Side-chain replacements in a nanobody against a PemK-like toxin

The target is a PemK-like, MazF-like toxin of a type II toxin-antitoxin system from Alphaproteobacteria: MAADVWRYPYLWHCQHGDGDTEGRKARPVAFVAVLPGKAEGTNLFILAITSPQPGRDRVAVGVPEIERRGAGLDAIPLWIIVDEYNHDILESSAYFEPGARIGAFSPSFHKKVMSAFMATVRAGQSKAIPRAD

The starting binder is a nanobody (VHH) of 123 residues: EVQLVESGGGLVQPGGSLRLSCAASGFVLNALYNIGWVRRAPGKGEELVAYIHRVLGVTWYADSVKGRFTISADISKNTAYLQMNSLRVEDTAVYYCARDFLQRGGRYSADYWGQGTLVTVSS

The two are predicted to dock like this:
């Protein structure tokens, strides 16, 4: 499940700040981390995949062509945004849909994405957007 | 609704120890939020001292306190802690607990702050 690419109605931090709780449309996302919790269930850490090149103030990882094809993504330049994430709980999610899996990244590329994500978390530069509330 | 209440400050001699507590109410110290400690000393700006993201397993410390301070969280008591050892005069400050802070472009912010607890290190 980690390293998976799914269609998911990702909610951007700016949309959440405007009071939006639903997200706009389902889009490809990366499940960068899937971690068991005690009482809350399985924690999903979800990163947006986007086709516009991110602004200079964002932290992102470019998706290599081989990974893009291997994961079943469109044949266009893509980036994974790592300075924000959606947090959801698998078992109680209103947004996770069985059957919406697109594919997966290789273990080596997933490790690169995870490292970049964790670096933003360690630096206090990652914004959580809760979806389980 | 959301409250952060600091306690454990006081007067201590150099080389001593104190443990600060940040009791949270109105939310759970869980995966959704990081909790950090910021201090403000006379004549200086704010300094981020330490923070913790429990579920992702992240702790961070300012170079000025590494090896001397330890941040932790007890989810069952909904409380974060800052254990301060080998205290120095330059650690004298008002210490604030903060939730969900973000630092970008050399600045930081948080969505909620406690009222602060004074730590004075003096002989």
């Amino acid at each position: 499940m980690a390293a998976d690419v799914w269609r998911y109605p990702y909610l951007w931090h700016c949309q959440h700040g405007d009071g939006d709780t639903e997200g706009r449309k389902a889009r490809p996302v990366a499940f960068v981390a899937v971690l068991p919790g005690k009482a809350e269930g399985t924690n999903l850490f979800i990163l947006a995949i986007t086709s516009p090149q991110p602004g200079r103030d964002r932290v992102a990882v470019g998706v290599p062509e081989i990974e893009r094809r291997g994961a079943g993504l469109d044949a266009i330049p893509l980036w994974i945004i790592v300075d924000e994430y959606n947090h959801d709980i698998l078992e109680s999610s209103a947004y996770f849909e069985p059957g919406a899996r697109i594919g997966a990244f290789s273990p080596s590329f997933h490790k690169k994405v995870m490292s970049a994500f964790m670096a933003t978390v360690r630096a206090g530069q990652s914004k959580a957007i809760p979806r389980a509330d | 609704e959301v409250q952060l209440v600091e306690s454990g400050g006081g007067l201590v001699q150099p080389g001593g120890s104190l443990r600060l507590s940040c009791a949270a109410s109105g939310f759970v110290l869980n995966a959704l939020y990081n909790i950090g400690w910021v201090r403000r000393a006379p004549g200086k700006g704010e300094e981020l001292v330490a923070y913790i993201h429990r579920v992702l397993g992240v702790t961070w410390y300012a170079d000025s306190v590494k090896g001397r301070f330890t941040i932790s969280a007890d989810i069952s008591k909904n409380t974060a802690y800052l254990q301060m050892n080998s205290l120095r005069v330059e650690d004298t400050a008002v210490y604030y607990c903060a939730r969900d802070f973000l630092q970008r472009g050399g600045r930081y912010s948080a969505d909620y702050w406690g009222q602060g607890t004074l730590v004075t290190v003096s002989s």

Numbering runs sequentially along each chain, without an antibody scheme. The site on the target comprises a helix (F117, M118, V121, R122, A123), the following loop (G124 to S126), and strand residues including F45, Y85, H87, K127 and P130. The binder's CDR1 lies against the strands, CDR2 spans strands and helix, and CDR3 follows the loop.

All structures and binding effects here are computed, and none is measured. Each variant is built from, and compared with, the best design so far, called the parent.

1. Q103H and R104I change CDR3 together. Q103 rests against target A123 and G124 and hydrogen-bonds to their backbones, while R104 bonds to the backbones of target D83 and Q125. For this pair, predicted binding is much lower. The model cannot place the variant reliably, so no contacts explain the loss, and neither replacement can be singled out.

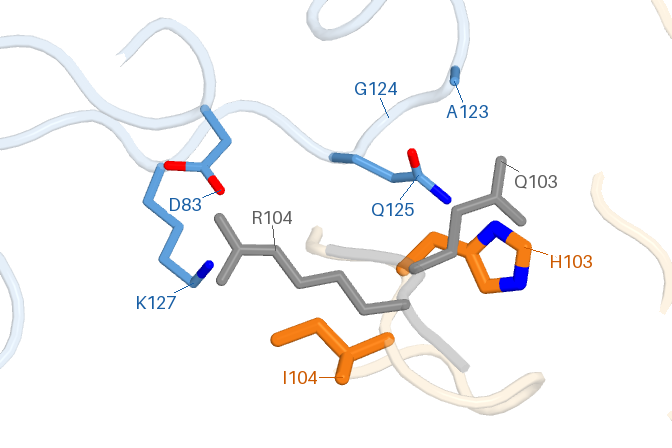
Q103H and R104I near target D83, A123, G124, Q125 and K127, with old side chains gray, new ones orange and target residues blue. Throughout, dashed lines are the polar contacts of just the one model drawn; some don't hold up in repeat predictions, and the text doesn't count them.

2. V55N replaces a CDR2 valine that sits against target F45. Relative to the parent, it is predicted to disfavor complex formation. The new geometry is uncertain, but a polar amide is plausibly a poorer partner than valine for a nonpolar ring.

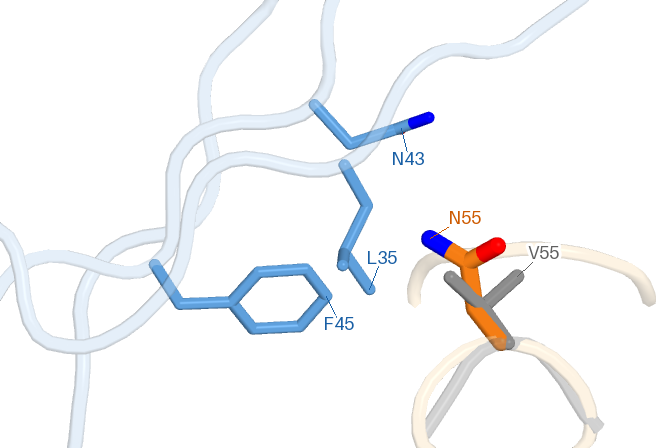
V55N with target L35, N43 and F45.

3. V58F is combined with Q103R. V58 touches V121 and R122 on the target helix, and Q103 meets target A123 and G124. For this variant, the computed affinity declines. Both new side chains are larger, but without a dependable structure the cause remains open.

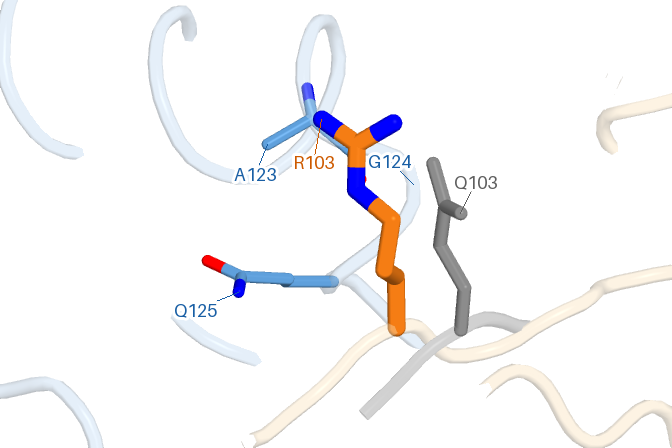
Q103R with target A123, G124 and Q125.

4. G57K and R104Y replace a glycine with no lasting target contact and the arginine that bonds to target D83 and Q125. Carrying both, the modelled complex appears less stable than the parent. No trustworthy binding arrangement emerges, and the two effects cannot be separated.

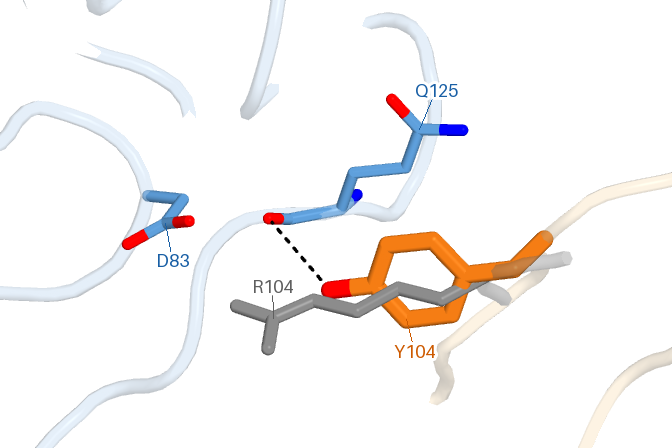
R104Y with target D83 and Q125.

5. Q103I alone replaces the glutamine that contacts target A123 and G124. Predicted binding is higher, and this variant becomes the parent. I103 gives up the contacts with A123 but still lies against G124 and keeps the backbone-to-backbone hydrogen bond, which needs no polar side chain. A few contacts elsewhere also disappear, so the gain is not explained by added contacts. Isoleucine may cost less to shield from water, or its branching may steady CDR3.

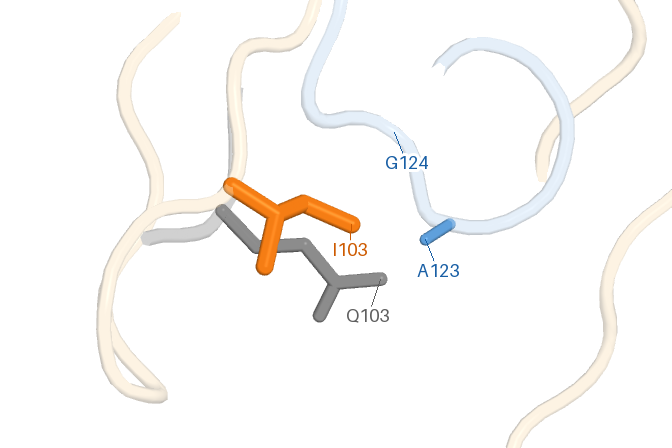
Q103I with target A123 and G124.

6. I103Q restores glutamine beside target G124, while G106D alters a CDR3 position with no persistent target contact. Relative to the parent, the pair strongly disfavors complex formation in the prediction, and the bound geometry is unresolved. Undoing the previous gain probably contributes, although this variant cannot reveal the role of G106D.

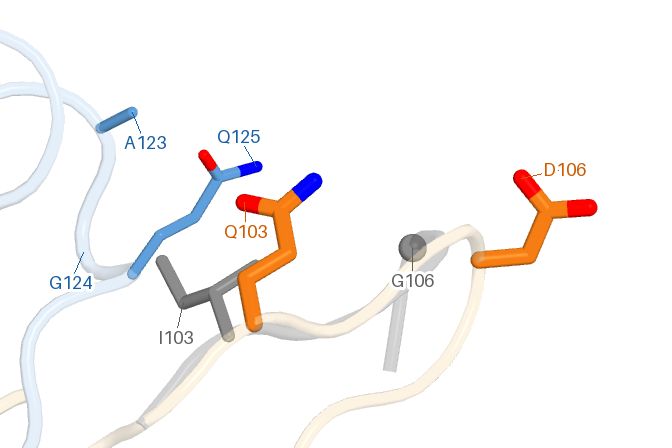
I103Q and G106D with target A123, G124 and Q125.

7. R54A in CDR2 now accompanies G106D, with I103 retained. Neither old residue holds a steady contact with the target. The predicted affinity improves, and both replacements are carried forward. The new residues also lack steady contacts, but binder A31 now meets target H87, binder V58 reaches target M118, and binder R104 settles against target Q125. The effect may be indirect, through loop shape or reduced positive charge, and neither replacement can take the credit alone.

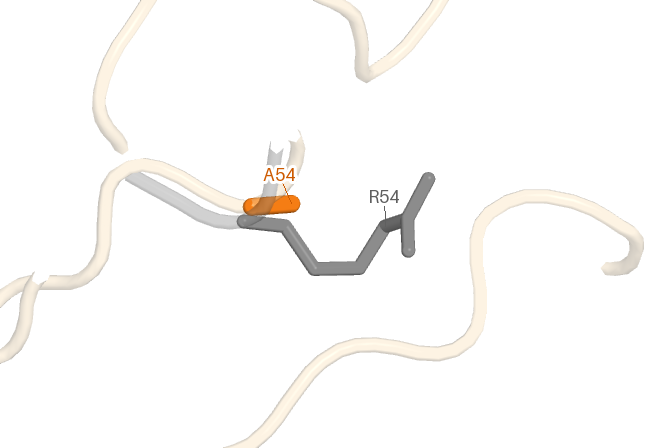
R54A, with no target residue near enough to be drawn.

8. L32N replaces a CDR1 leucine lying against target H87 and P130. Carrying it, the modelled complex appears far more stable, and this variant becomes the parent. N32 keeps both contacts and adds a hydrogen bond to H87, while binder H53 gains contact with target F45. The likely advantage is that a small amide can satisfy a histidine ring nitrogen, which leucine cannot do.

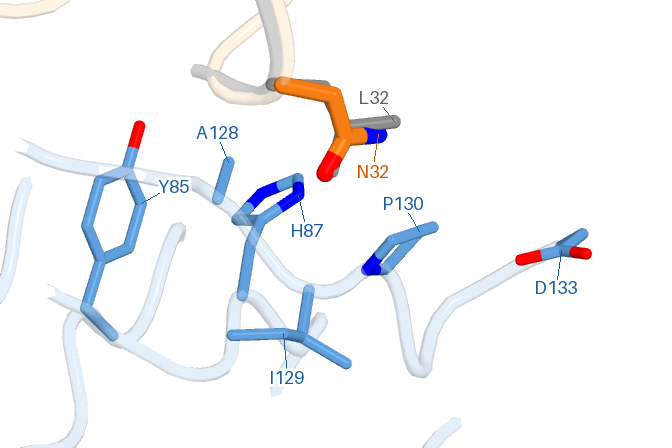
L32N with target Y85, H87, A128 and P130 among its neighbors.

9. N32L and V55I replace the asparagine bonded to target H87 and the valine against target F45. For this pair, predicted binding is much lower. L32 touches target A128 and P130 but leaves H87, I55 only grazes target L35 and F45, and binder H53 loses its contact with F45. Losing the hydrogen bond probably matters, and isoleucine may fit less well than valine, but their shares are unknown.

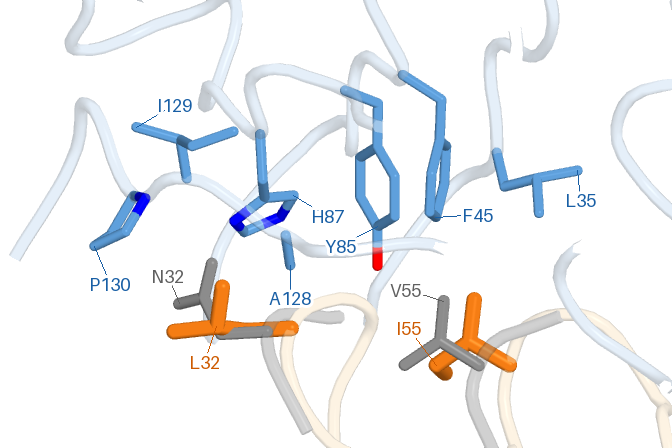
N32L and V55I with target L35, F45, H87, A128 and P130.

10. F101G removes a CDR3 ring that only brushes target G124. Relative to the parent, it is predicted to disfavor complex formation sharply. G101 has no stable target contact, the salt bridge from binder D100 to target K127 disappears, and binder R104 comes close to that like-charged lysine. The bulky phenylalanine may support a CDR3 shape that flexible glycine cannot maintain.

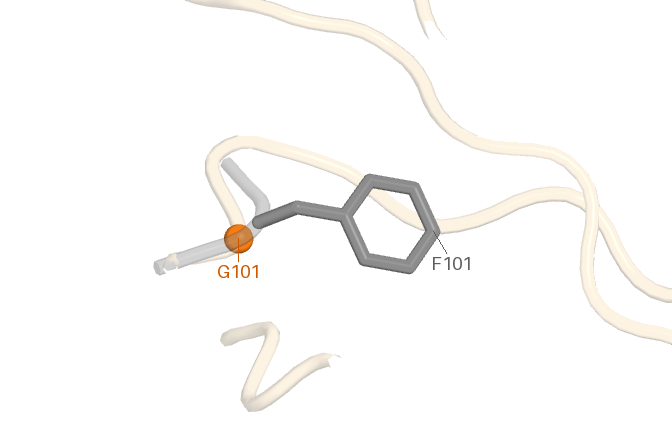
F101G, with no target residue close enough to show.

11. F101L puts leucine in place of the same ring at the edge of target G124. The computed affinity declines, though less than with glycine. L101 keeps the glancing contact, and binder Y51 gains one with target R122, so the contacts do not explain the loss. Leucine may supply only part of the ring's support for CDR3.

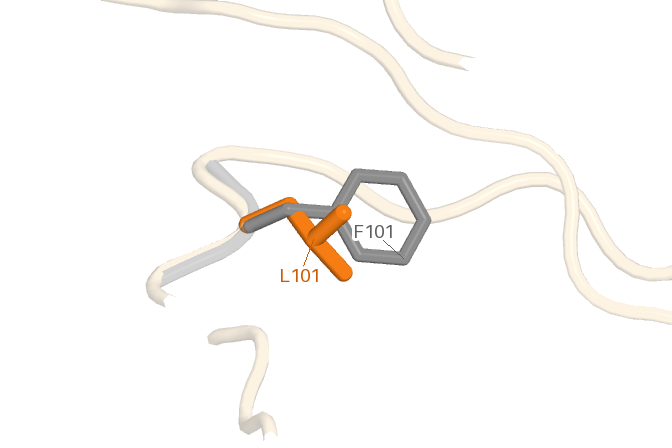
F101L, with no target residue within drawing range.

12. Y51R replaces a CDR2 tyrosine that lies against target G124 and hydrogen-bonds to the backbones of target R122 and G124. Carrying it, the modelled complex appears less stable than the parent. R51 keeps the R122 bond and still touches G124, but no longer bonds to it. Binder I103 loses its packing against G124, and binder D100 its salt bridge. A flexible, charged side chain seems an incomplete substitute for the rigid ring and its hydroxyl.

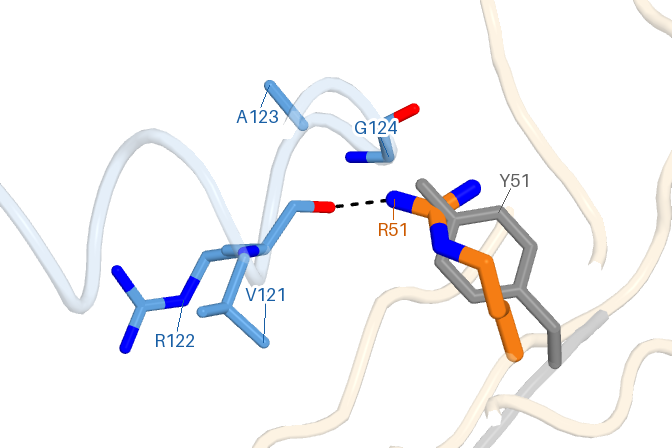
Y51R with target V121, R122, A123 and G124.

13. I103Q, now on its own, replaces the isoleucine against target G124. Predicted binding is much lower. Yet Q103 keeps the G124 contacts, and both it and binder Y51 gain hydrogen bonds to the backbone of target A123. The contacts do not account for the result, but it agrees with variant 5. An interface hydrogen bond may fail to repay the cost of taking polar groups out of water.

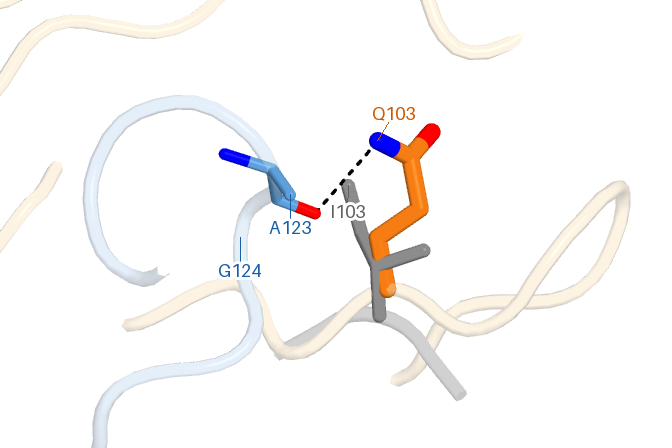
I103Q with target A123 and G124.

14. V58F alone enlarges the valine that touches target M118, V121 and R122. Relative to the parent, it is expected to disfavor complex formation strongly. F58 reaches the same residues, but binder H53 loses target F45 and binder L56 loses target M118. The larger ring probably pushes its CDR2 neighbors away from the surface.

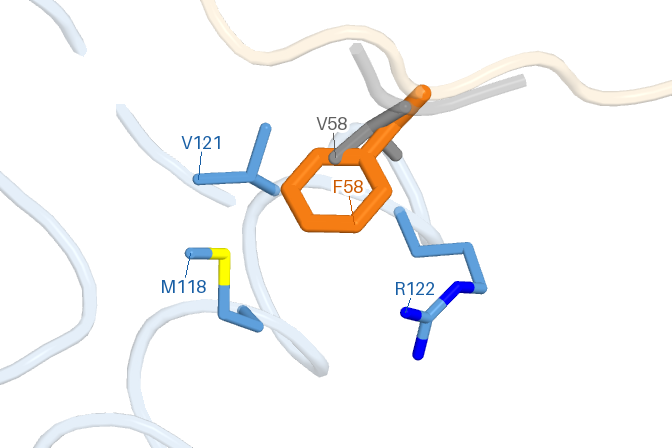
V58F with target M118, V121 and R122.

15. Y51N shortens the side chain that bonds to the backbones of target R122 and G124. The predicted affinity declines steeply. N51 loses those bonds and only skims target V121 and G124. Binder D100 also loses its salt bridge to target K127, which binder R104 now approaches. Asparagine can form hydrogen bonds, but it seems too short to span a gap that tyrosine bridges and arginine partly does.

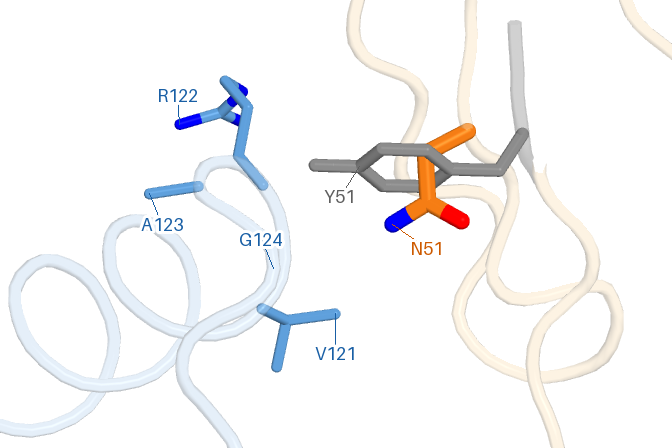
Y51N with target V121, R122, A123 and G124.

The best design overall is variant 8, which carries L32N, R54A, Q103I and G106D. It is predicted to bind far better than the start, and its interface is modelled with confidence.

Its sequence is: EVQLVESGGGLVQPGGSLRLSCAASGFVLNANYNIGWVRRAPGKGEELVAYIHAVLGVTWYADSVKGRFTISADISKNTAYLQMNSLRVEDTAVYYCARDFLIRGDRYSADYWGQGTLVTVSS

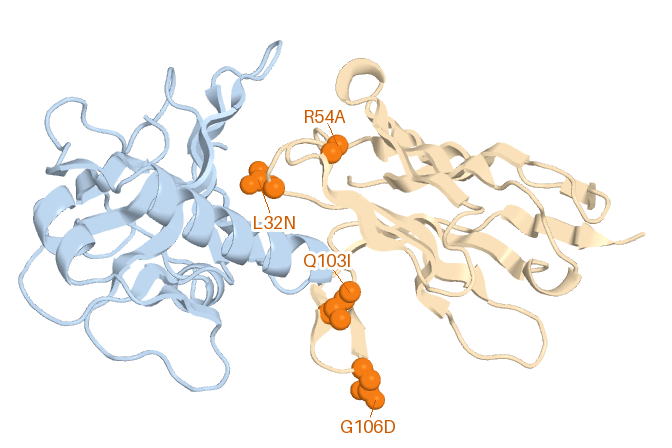
The whole final complex, with the target pale blue, the binder pale orange and the side chains that differ from the start as orange spheres.

Against this target, the predictions favor a closely fitted hydrophobic CDR2. Binder V55, L56 and V58 cover the patch formed by target F45, F117, M118 and V121, helped by binder A31 and H53. Polar groups are favored where they reach particular partners: a small amide at binder position 32 for target H87, binder H53 for target Y85, and a long tyrosine at binder position 51 for the target backbone at R122 and G124. In CDR3, the favored design pairs D100 with target K127, keeps an aromatic ring at 101, sets isoleucine at 103 against target G124, and meets target Q125 with L102 and R104. Binder A54 and D106 are favored as a pair, without steady contacts of their own.

The predictions argue against asparagine at binder position 55, a bulky ring at 58, arginine or asparagine at 51, smaller side chains at 101, and a return to leucine at 32 or glutamine at 103. They tend to favor replacements that preserve the CDR2 packing and the salt bridge to target K127, and they do not reliably reward an extra hydrogen bond.